Editing a minibinder against endoribonuclease YbeY

The target is endoribonuclease YbeY from a candidate division Zixibacteria bacterium.

Target sequence: MKVEVFNNTGQKYLPKKILAKTVNYILVSEDGDFDVNVVLTDSGKIRALNRKFRGKDSSTDVLSFAPEESDEPPPFKPIGEIYISVPDAVRQAKEAGHSLRRELLFLAAHGTLHLCGYTHETDTKYRKMMDRTEMYLERSGR

Starting binder sequence: SNLIITAQTFDSKPSQVTLDIEVKAKEVTDEVIEEAKEALRKLLKDYIEKIDSMEVTKIEGNIVYFRVIGLLKLRLVN

Folding the sequences together gives this model.
């Protein structure tokens, strides 16, 4: 698996290496056989994506996009994408009383689990997914 | 014509992929090259939302080499 992190914000010194490392660790641990682009973005871009794909004209903290599926195998290695709103992460980290780095790692891990097929439409699935997210952050010393 | 197509990712950026593609044919003519382009569009339609460019980069013997740049077709999962 290849994980690349793109900083498409005006903020410097975002933790790209540890984000890529954490996402890769989760992909390996969950047997995810695809590449991932992690895109750190402003609220305008993620709002546009949220409007386009959810019909909601609002910002959100993270969106995950899986590669399309087809009856024919893809001719190239599948690629997924995780978009993280840095402004929303900053606000959420402040509200939660932890670092921006910790929040970004949480959102990336959560988004990666979505790419691996985890869902949270029931309370049980939500708790399972959150417990697994926290496990990965603890194992990574986060 | 019987075409054998091999593709792999050369590079990717947010929502964009660059593919290097080898198309092996029985013989290479202008008609076969156009047939190959159409075959590539059909092969990629489920994975590429829009092809931004499709260029022949080299022809060696019975192999036509293409470079394709396109937008990934992605689905929201959260």
């Amino acid at each position: 698996m290849k994980v690349e992190v793109f900083n498409n914000t005006g903020q410097k010194y975002l933790p790209k290496k540890i984000l890529a490392k954490t996402v890769n660790y989760i992909l390996v641990s969950e047997d995810g056989d695809f590449d991932v682009n992690v895109v750190l973005t402003d609220s305008g871009k993620i709002r546009a994506l949220n409007r386009k794909f959810r019909g909601k004209d609002s910002s959100t903290d993270v969106l995950s996009f899986a590669p399309e599926e087809s009856d024919e195998p893809p001719p190239f290695k599948p690629i997924g994408e995780i978009y993280i709103s840095v402004p929303d992460a900053v606000r959420q980290a402040k509200e939660a009383g932890h670092s921006l780095r910790r929040e970004l790692l949480f959102l990336a891990a959560h988004g990666t689990l979505h790419l691996c097929g985890y869902t949270h439409e029931t309370d049980t699935k939500y708790r399972k997914m959150m417990d697994r997210t926290e496990m990965y952050l603890e194992r990574s010393g986060r | 014509s019987n075409l054998i197509i091999t593709a792999q990712t050369f590079d990717s950026k947010p929502s964009q992929v660059t593919l290097d593609i080898e198309v092996k044919a029985k013989e290479v003519t202008d008609e076969v090259i156009e047939e190959a382009k159409e075959a590539l569009r059909k092969l990629l339609k489920d994975y590429i939302e829009k092809i931004d460019s499709m260029e022949v980069t080299k022809i060696e013997g019975n192999i036509v080499y293409f470079r394709v740049i396109g937008l990934l077709k992605l689905r929201l999962v959260n």

Every structure and binding outcome here comes from computation, not from experiment.

1. The first edit, S15G, removes a binder loop side chain that hydrogen-bonds to target E81 and Y83. It is predicted to strengthen binding greatly, and this design replaces the start as the reference, the best design so far, on which each trial builds. G15 keeps the backbone hydrogen bond to E81, and binder S12 gains a hydrogen bond to target N37. Glycine may let the loop adopt a shape worth more than the serine's bonds.

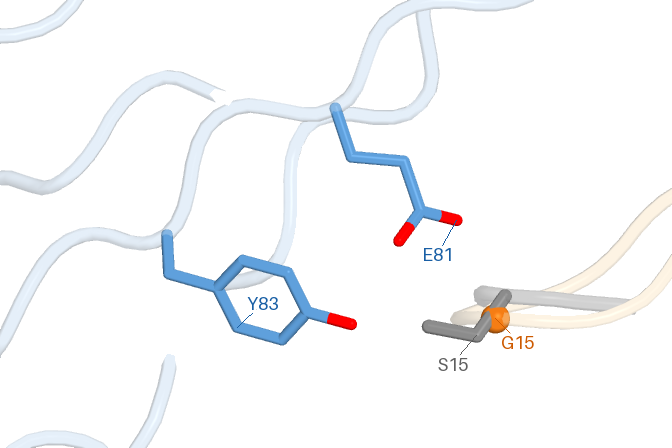
S15G beside target E81 and Y83, with the old side chain in gray, the new residue in orange and target residues in blue. Here and below, any dashes link polar atoms that lie close in one sampled model; the text counts only contacts that most of the models share.

2. T6E changes a residue in the binder's first strand with no lasting target contact, and Y47F removes the hydroxyl from a loop tyrosine lying against target P74, P75 and F76. The pair comes out behind in the prediction and is dropped. E6 makes no lasting contact either, while F47 keeps the tyrosine's partners and adds target S70 and P73. These contacts do not explain the setback.

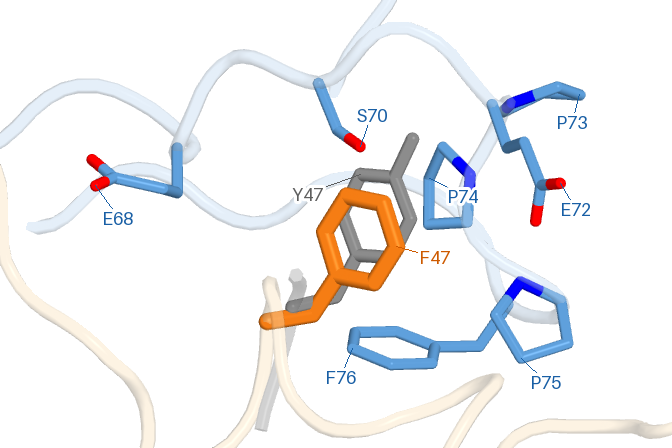
Y47F beside target S70 and the loop from E72 to F76.

3. Y47V shrinks that same tyrosine, and L72F enlarges a fourth-strand leucine that touches target I79. The result is inferior by the score, so the reference stands. V47 retains target P75 and F76 but loses P74, while F72 meets I79 and E81. Losing a flat ring against the prolines could be costly, as could crowding at position 72.

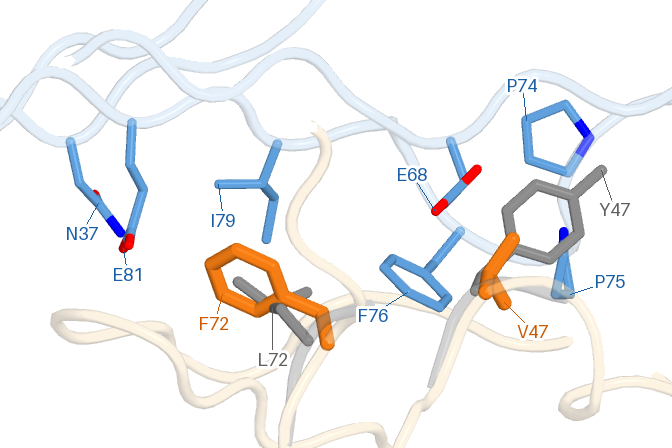
Y47V and L72F with target P74, P75, F76, I79 and E81.

4. This trial replaces two leucines: L19I in the second strand, next to target F76, and L43Y in the helix, next to target P75. Together they are predicted to weaken binding sharply and are discarded. Both new residues keep those partners, and binder F10 now reaches target F76, K77 and I79. That suggests a shift in how the binder's sheet sits, which either edit might cause.

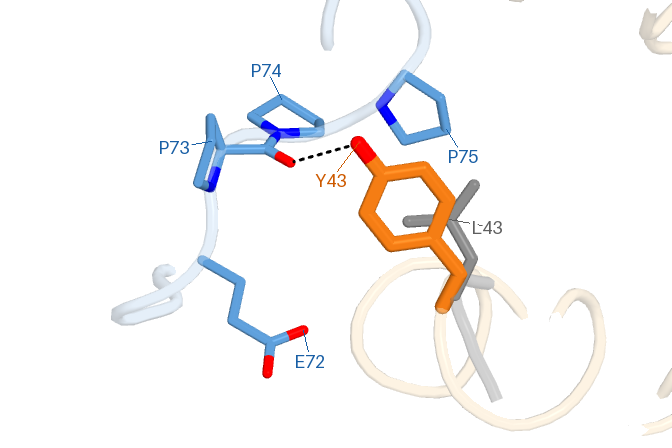
L43Y near target E72, P73, P74 and P75.

5. G15K adds a long, charged side chain where the backbone bonds to target E81, and V17Y replaces a second-strand valine resting on target I79. The design falls far behind the reference in the prediction. K15 keeps the backbone bond and touches target Y83, but lies near the positive charge of target K52. Y17 contacts F76 as well as I79, and binder S12 loses its bond to target N37. Charge repulsion, lost loop freedom and excess bulk are all plausible causes.

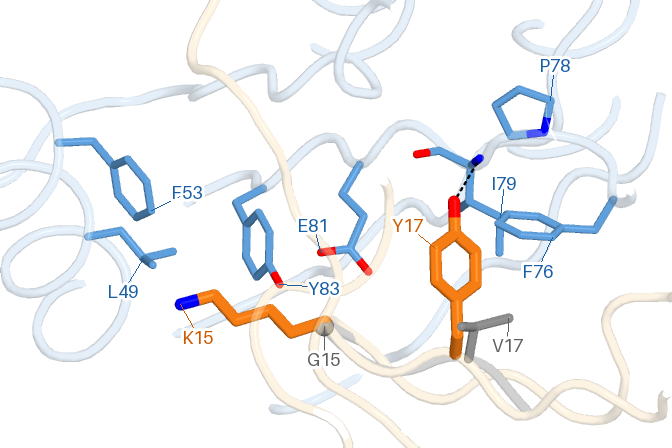
G15K and V17Y among target F76, I79, E81 and Y83.

6. Both edits fall in the first strand: A7V at an alanine that only grazes target P75 and F76, and K13G at a lysine lying along target F6. Predicted binding is about unchanged, and the reference stays. V7 makes fuller contact with P75 and F76, while G13 gives up F6 and forms a backbone hydrogen bond to target N37. The effects may cancel, or both may be small.

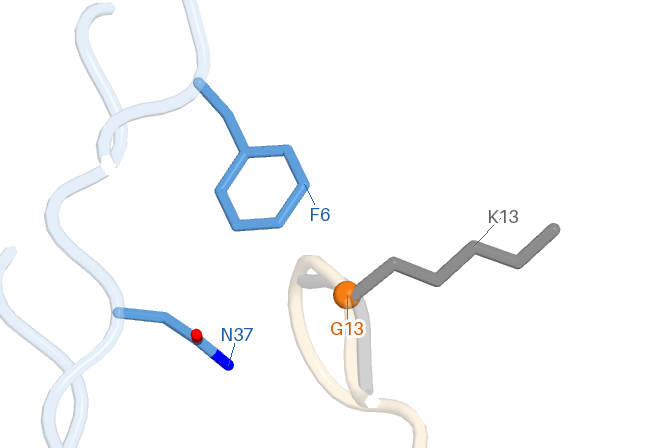
K13G with target F6 and N37.

7. L76V shortens a fourth-strand leucine nestled among target F53, R54, L63 and F65. The design is about level with the reference by the score and is not adopted. V76 loses L63 but keeps the other partners, which suggests that a smaller hydrophobic side chain can do most of the work here.

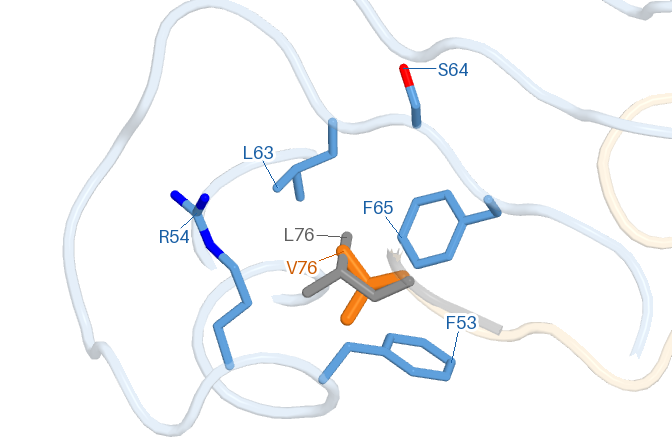
L76V among target F53, R54, L63 and F65.

8. L19I now appears alone, changing the leucine that touches target F76. It is far inferior by the score and is set aside. I19 still touches F76, but binder F10 moves against target F76 and I79, and binder V17 loses I79. Isoleucine branches closer to the backbone than leucine, and that shape may disturb the neighboring packing. This edit could by itself account for trial 4.

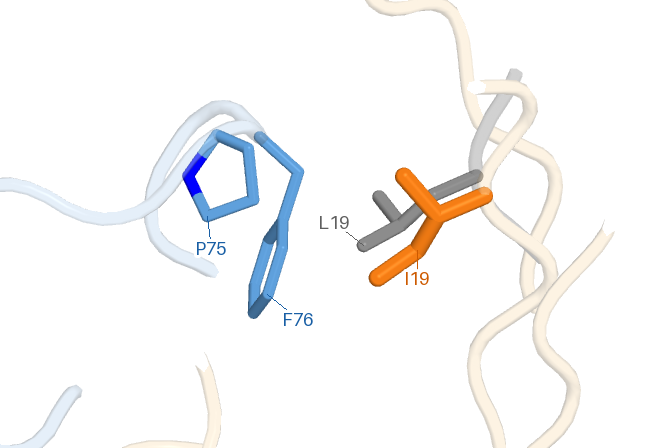
L19I beside target P75 and F76.

9. D11M replaces a first-strand aspartate close to the like-charged target E4, while L19S puts a small polar residue in place of the leucine on target F76. The prediction puts this pair far behind, and neither edit is kept. M11 removes the charge conflict and touches target N37 and I79, but S19 has no lasting contact, and binder V17 again loses I79. Given trial 8, losing the leucine is the likelier cause, though D11M is not tested separately.

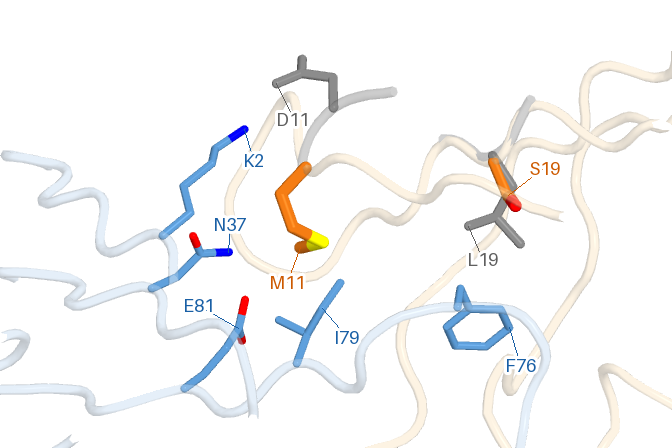
D11M and L19S with target N37, F76 and I79.

10. T9V alters a first-strand threonine that only brushes target F76, K77 and I79, and Y47F returns at the tyrosine on target P74, P75 and F76. The combination is superior by the score and becomes the reference, with S15G retained. V9 settles against F76 and I79, F47 adds target S70, and binder K73 gains a backbone hydrogen bond with target E68. Swapping threonine's hydroxyl for a methyl probably suits this hydrophobic patch. Still, Y47F has a different companion than in trial 2, so neither edit's share is isolated.

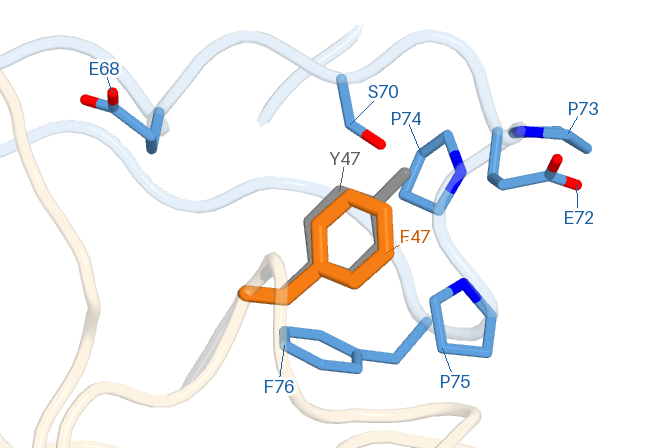
Y47F with target S70, P74, P75 and F76.

11. A7L enlarges the alanine at the edge of target P75 and F76, and K13V replaces the lysine on target F6. The edits are predicted to weaken binding relative to the new reference and are dropped. L7 rests on P75 and V13 keeps F6, so the contacts offer no clear explanation.

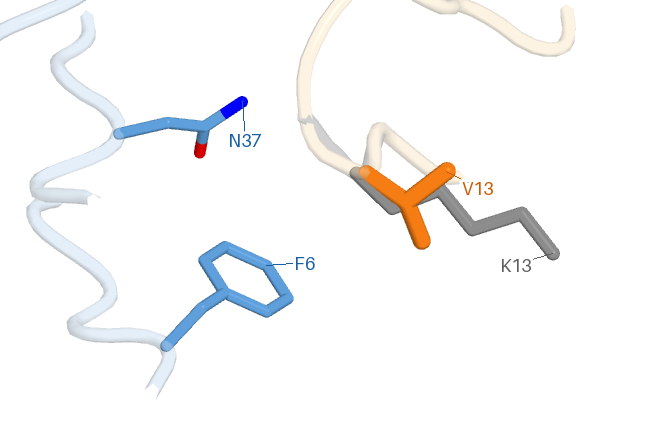
K13V next to target F6 and N37.

12. L19K puts a charged residue in place of the leucine beside target F76. It comes out far behind in the prediction, so leucine stays. K19 still reaches F76, but binder L43 and F47 lose target P75, and binder V9 loses target I79. As with isoleucine, a poorer fit seems to unsettle the surrounding cluster, and placing a charge among hydrophobic groups may add to the cost.

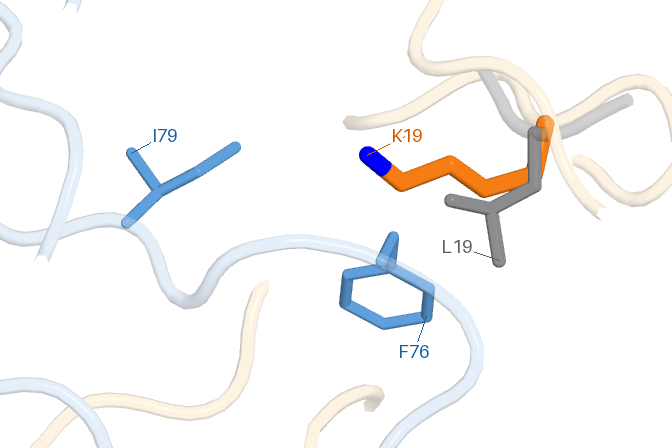
L19K beside target F76 and I79.

13. K13T changes the lysine on target F6, and L72V shortens the leucine that spans target F76 and I79 in the reference. This design is far inferior by the score and is discarded. T13 leaves F6 and only skims target E81 and Y83, V72 loses I79, and binder S12 loses its bond to target N37. Either edit may loosen the binder's seating.

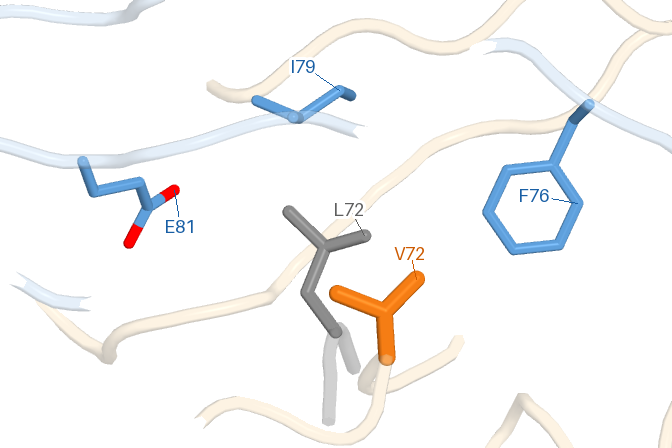
L72V with target F76, I79 and E81.

14. V9I lengthens the valine on target F76 and I79, while I48Y replaces a loop isoleucine that also touches F76. The pair is predicted to weaken binding greatly, leaving the reference in place. I9 keeps both partners, whereas Y48 has no lasting target contact. Lost packing at position 48 is a reasonable suspect, but crowding at position 9 cannot be excluded.

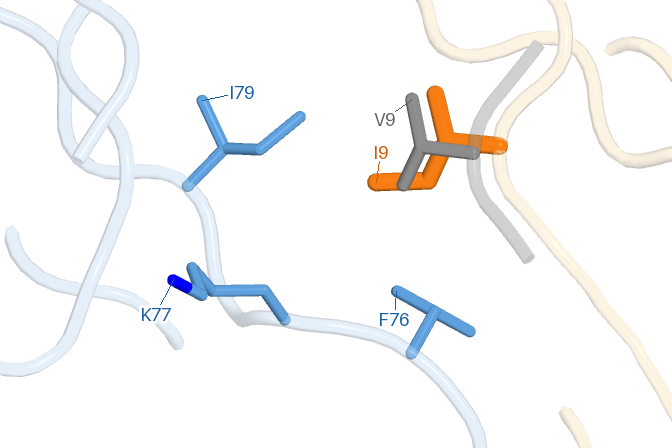
V9I near target F76, K77 and I79.

15. V17W swaps the valine on target I79 for the largest side chain. By the score it is much inferior, and valine is retained. W17 spreads across target F76, P78 and I79, but binder I48 loses F76, binder F47 loses target P75, and binder K73 loses its backbone bond with target E68. The tryptophan appears to win contacts at its neighbors' expense.

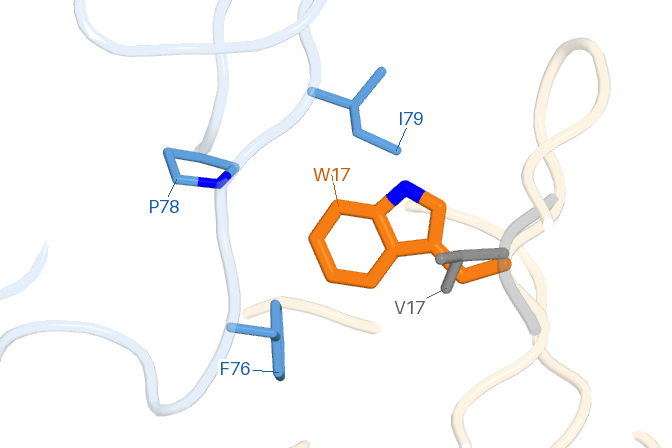
V17W with target F76, P78 and I79.

16. L72Y replaces the leucine on target F76 and I79. N78Y replaces the terminal asparagine, which hydrogen-bonds to target R54 and the backbone of V62 and S64, and touches L63 and H114. The design lands far behind in the prediction and is dropped. Y72 gains hydrogen bonds to target N37 and E81 but leaves F76, while Y78 touches V62 and H114 with none of the asparagine's bonds. The new bonds probably cannot repay those combined losses.

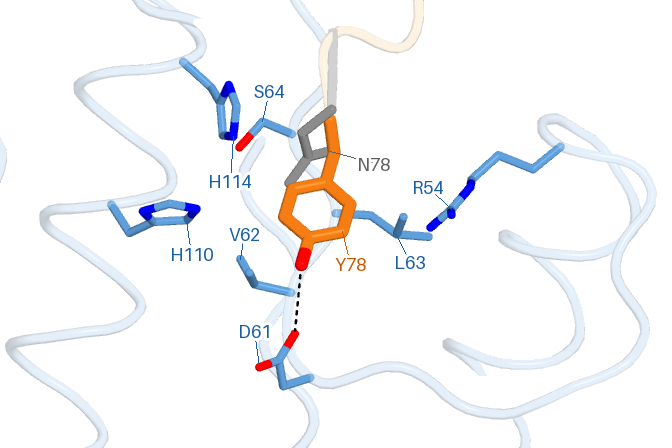
N78Y among target R54, V62, L63, S64 and H114.

17. V9F and L19F put rings at two positions that touch target F76, with V9 also touching I79. They are predicted to weaken binding by a wide margin, and neither is kept. F19 remains on F76, but F9 has no lasting contact, and binder V17 and I48 lose their target partners. The cluster probably cannot accommodate both rings.

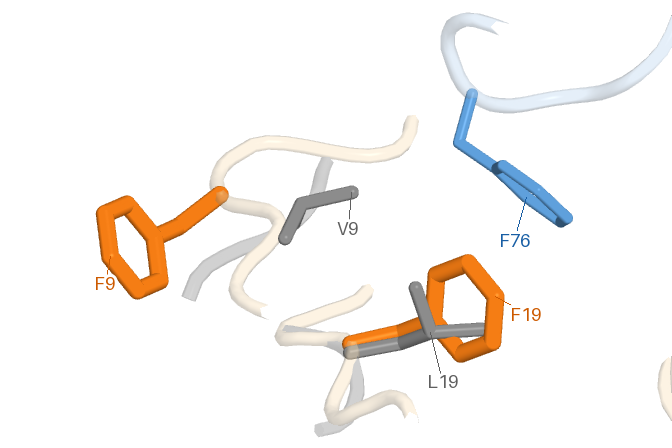
V9F and L19F near target F76, with the old binder laid onto the new pose.

18. V9K puts a charge in place of the valine on target F76 and I79, and K50E reverses a third-strand charge that has no lasting target contact. The pair comes out behind in the prediction, and the reference holds. K9 keeps I79 and forms a salt bridge with target D35 but loses F76, while E50 stays out of contact. The salt bridge may be a poor trade for hydrophobic packing, although K50E could also contribute.

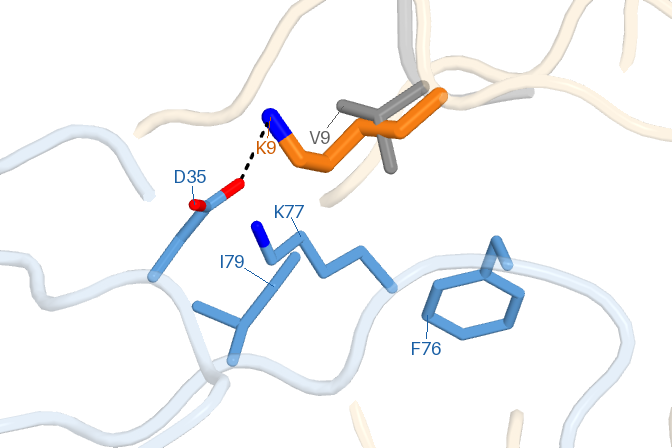
V9K with target D35, F76, K77 and I79.

The best design overall is the reference from trial 10, which carries T9V, S15G and Y47F. It comes out far ahead of the start in the prediction, and its interface is modelled with confidence.

Final binder sequence: SNLIITAQVFDSKPGQVTLDIEVKAKEVTDEVIEEAKEALRKLLKDFIEKIDSMEVTKIEGNIVYFRVIGLLKLRLVN

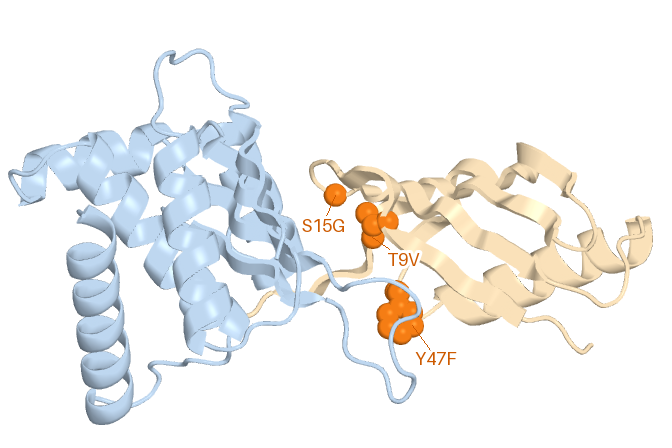
The final complex, with the target in pale blue, the binder in pale orange and the side chains that differ from the start as orange spheres.

Against this target, the predictions favor a closely fitted hydrophobic cluster around target P75, F76 and I79. The binder supplies it with aliphatic V9, V17, L19, L43, L44, I48 and L72, plus an aromatic ring at position 47 against the prolines. Single edits give the clearest support to leucine at 19, over isoleucine or lysine, and to valine at 17, over tryptophan. Beside this cluster, glycine is favored at binder position 15, where the backbone alone bonds to target E81.

The binder's tail carries the other main part of the modelled interface. Its K73, R75 and V77 pair backbone to backbone with target E68, A66 and S64, and R75 forms a salt bridge with target E69. Binder position 76 accepts leucine or valine against target F53 and F65, and the small polar N78 bonds to the target's backbone.

The predictions argue against reshaping position 19 or adding a large ring at 17. Less firmly, because the edits come in pairs, they disfavor lysine at 9 or 15, valine at 47, and the replacements tried for I48, L72 and N78. They favor side chains that fit without displacing their neighbors, even over those that make more contacts themselves.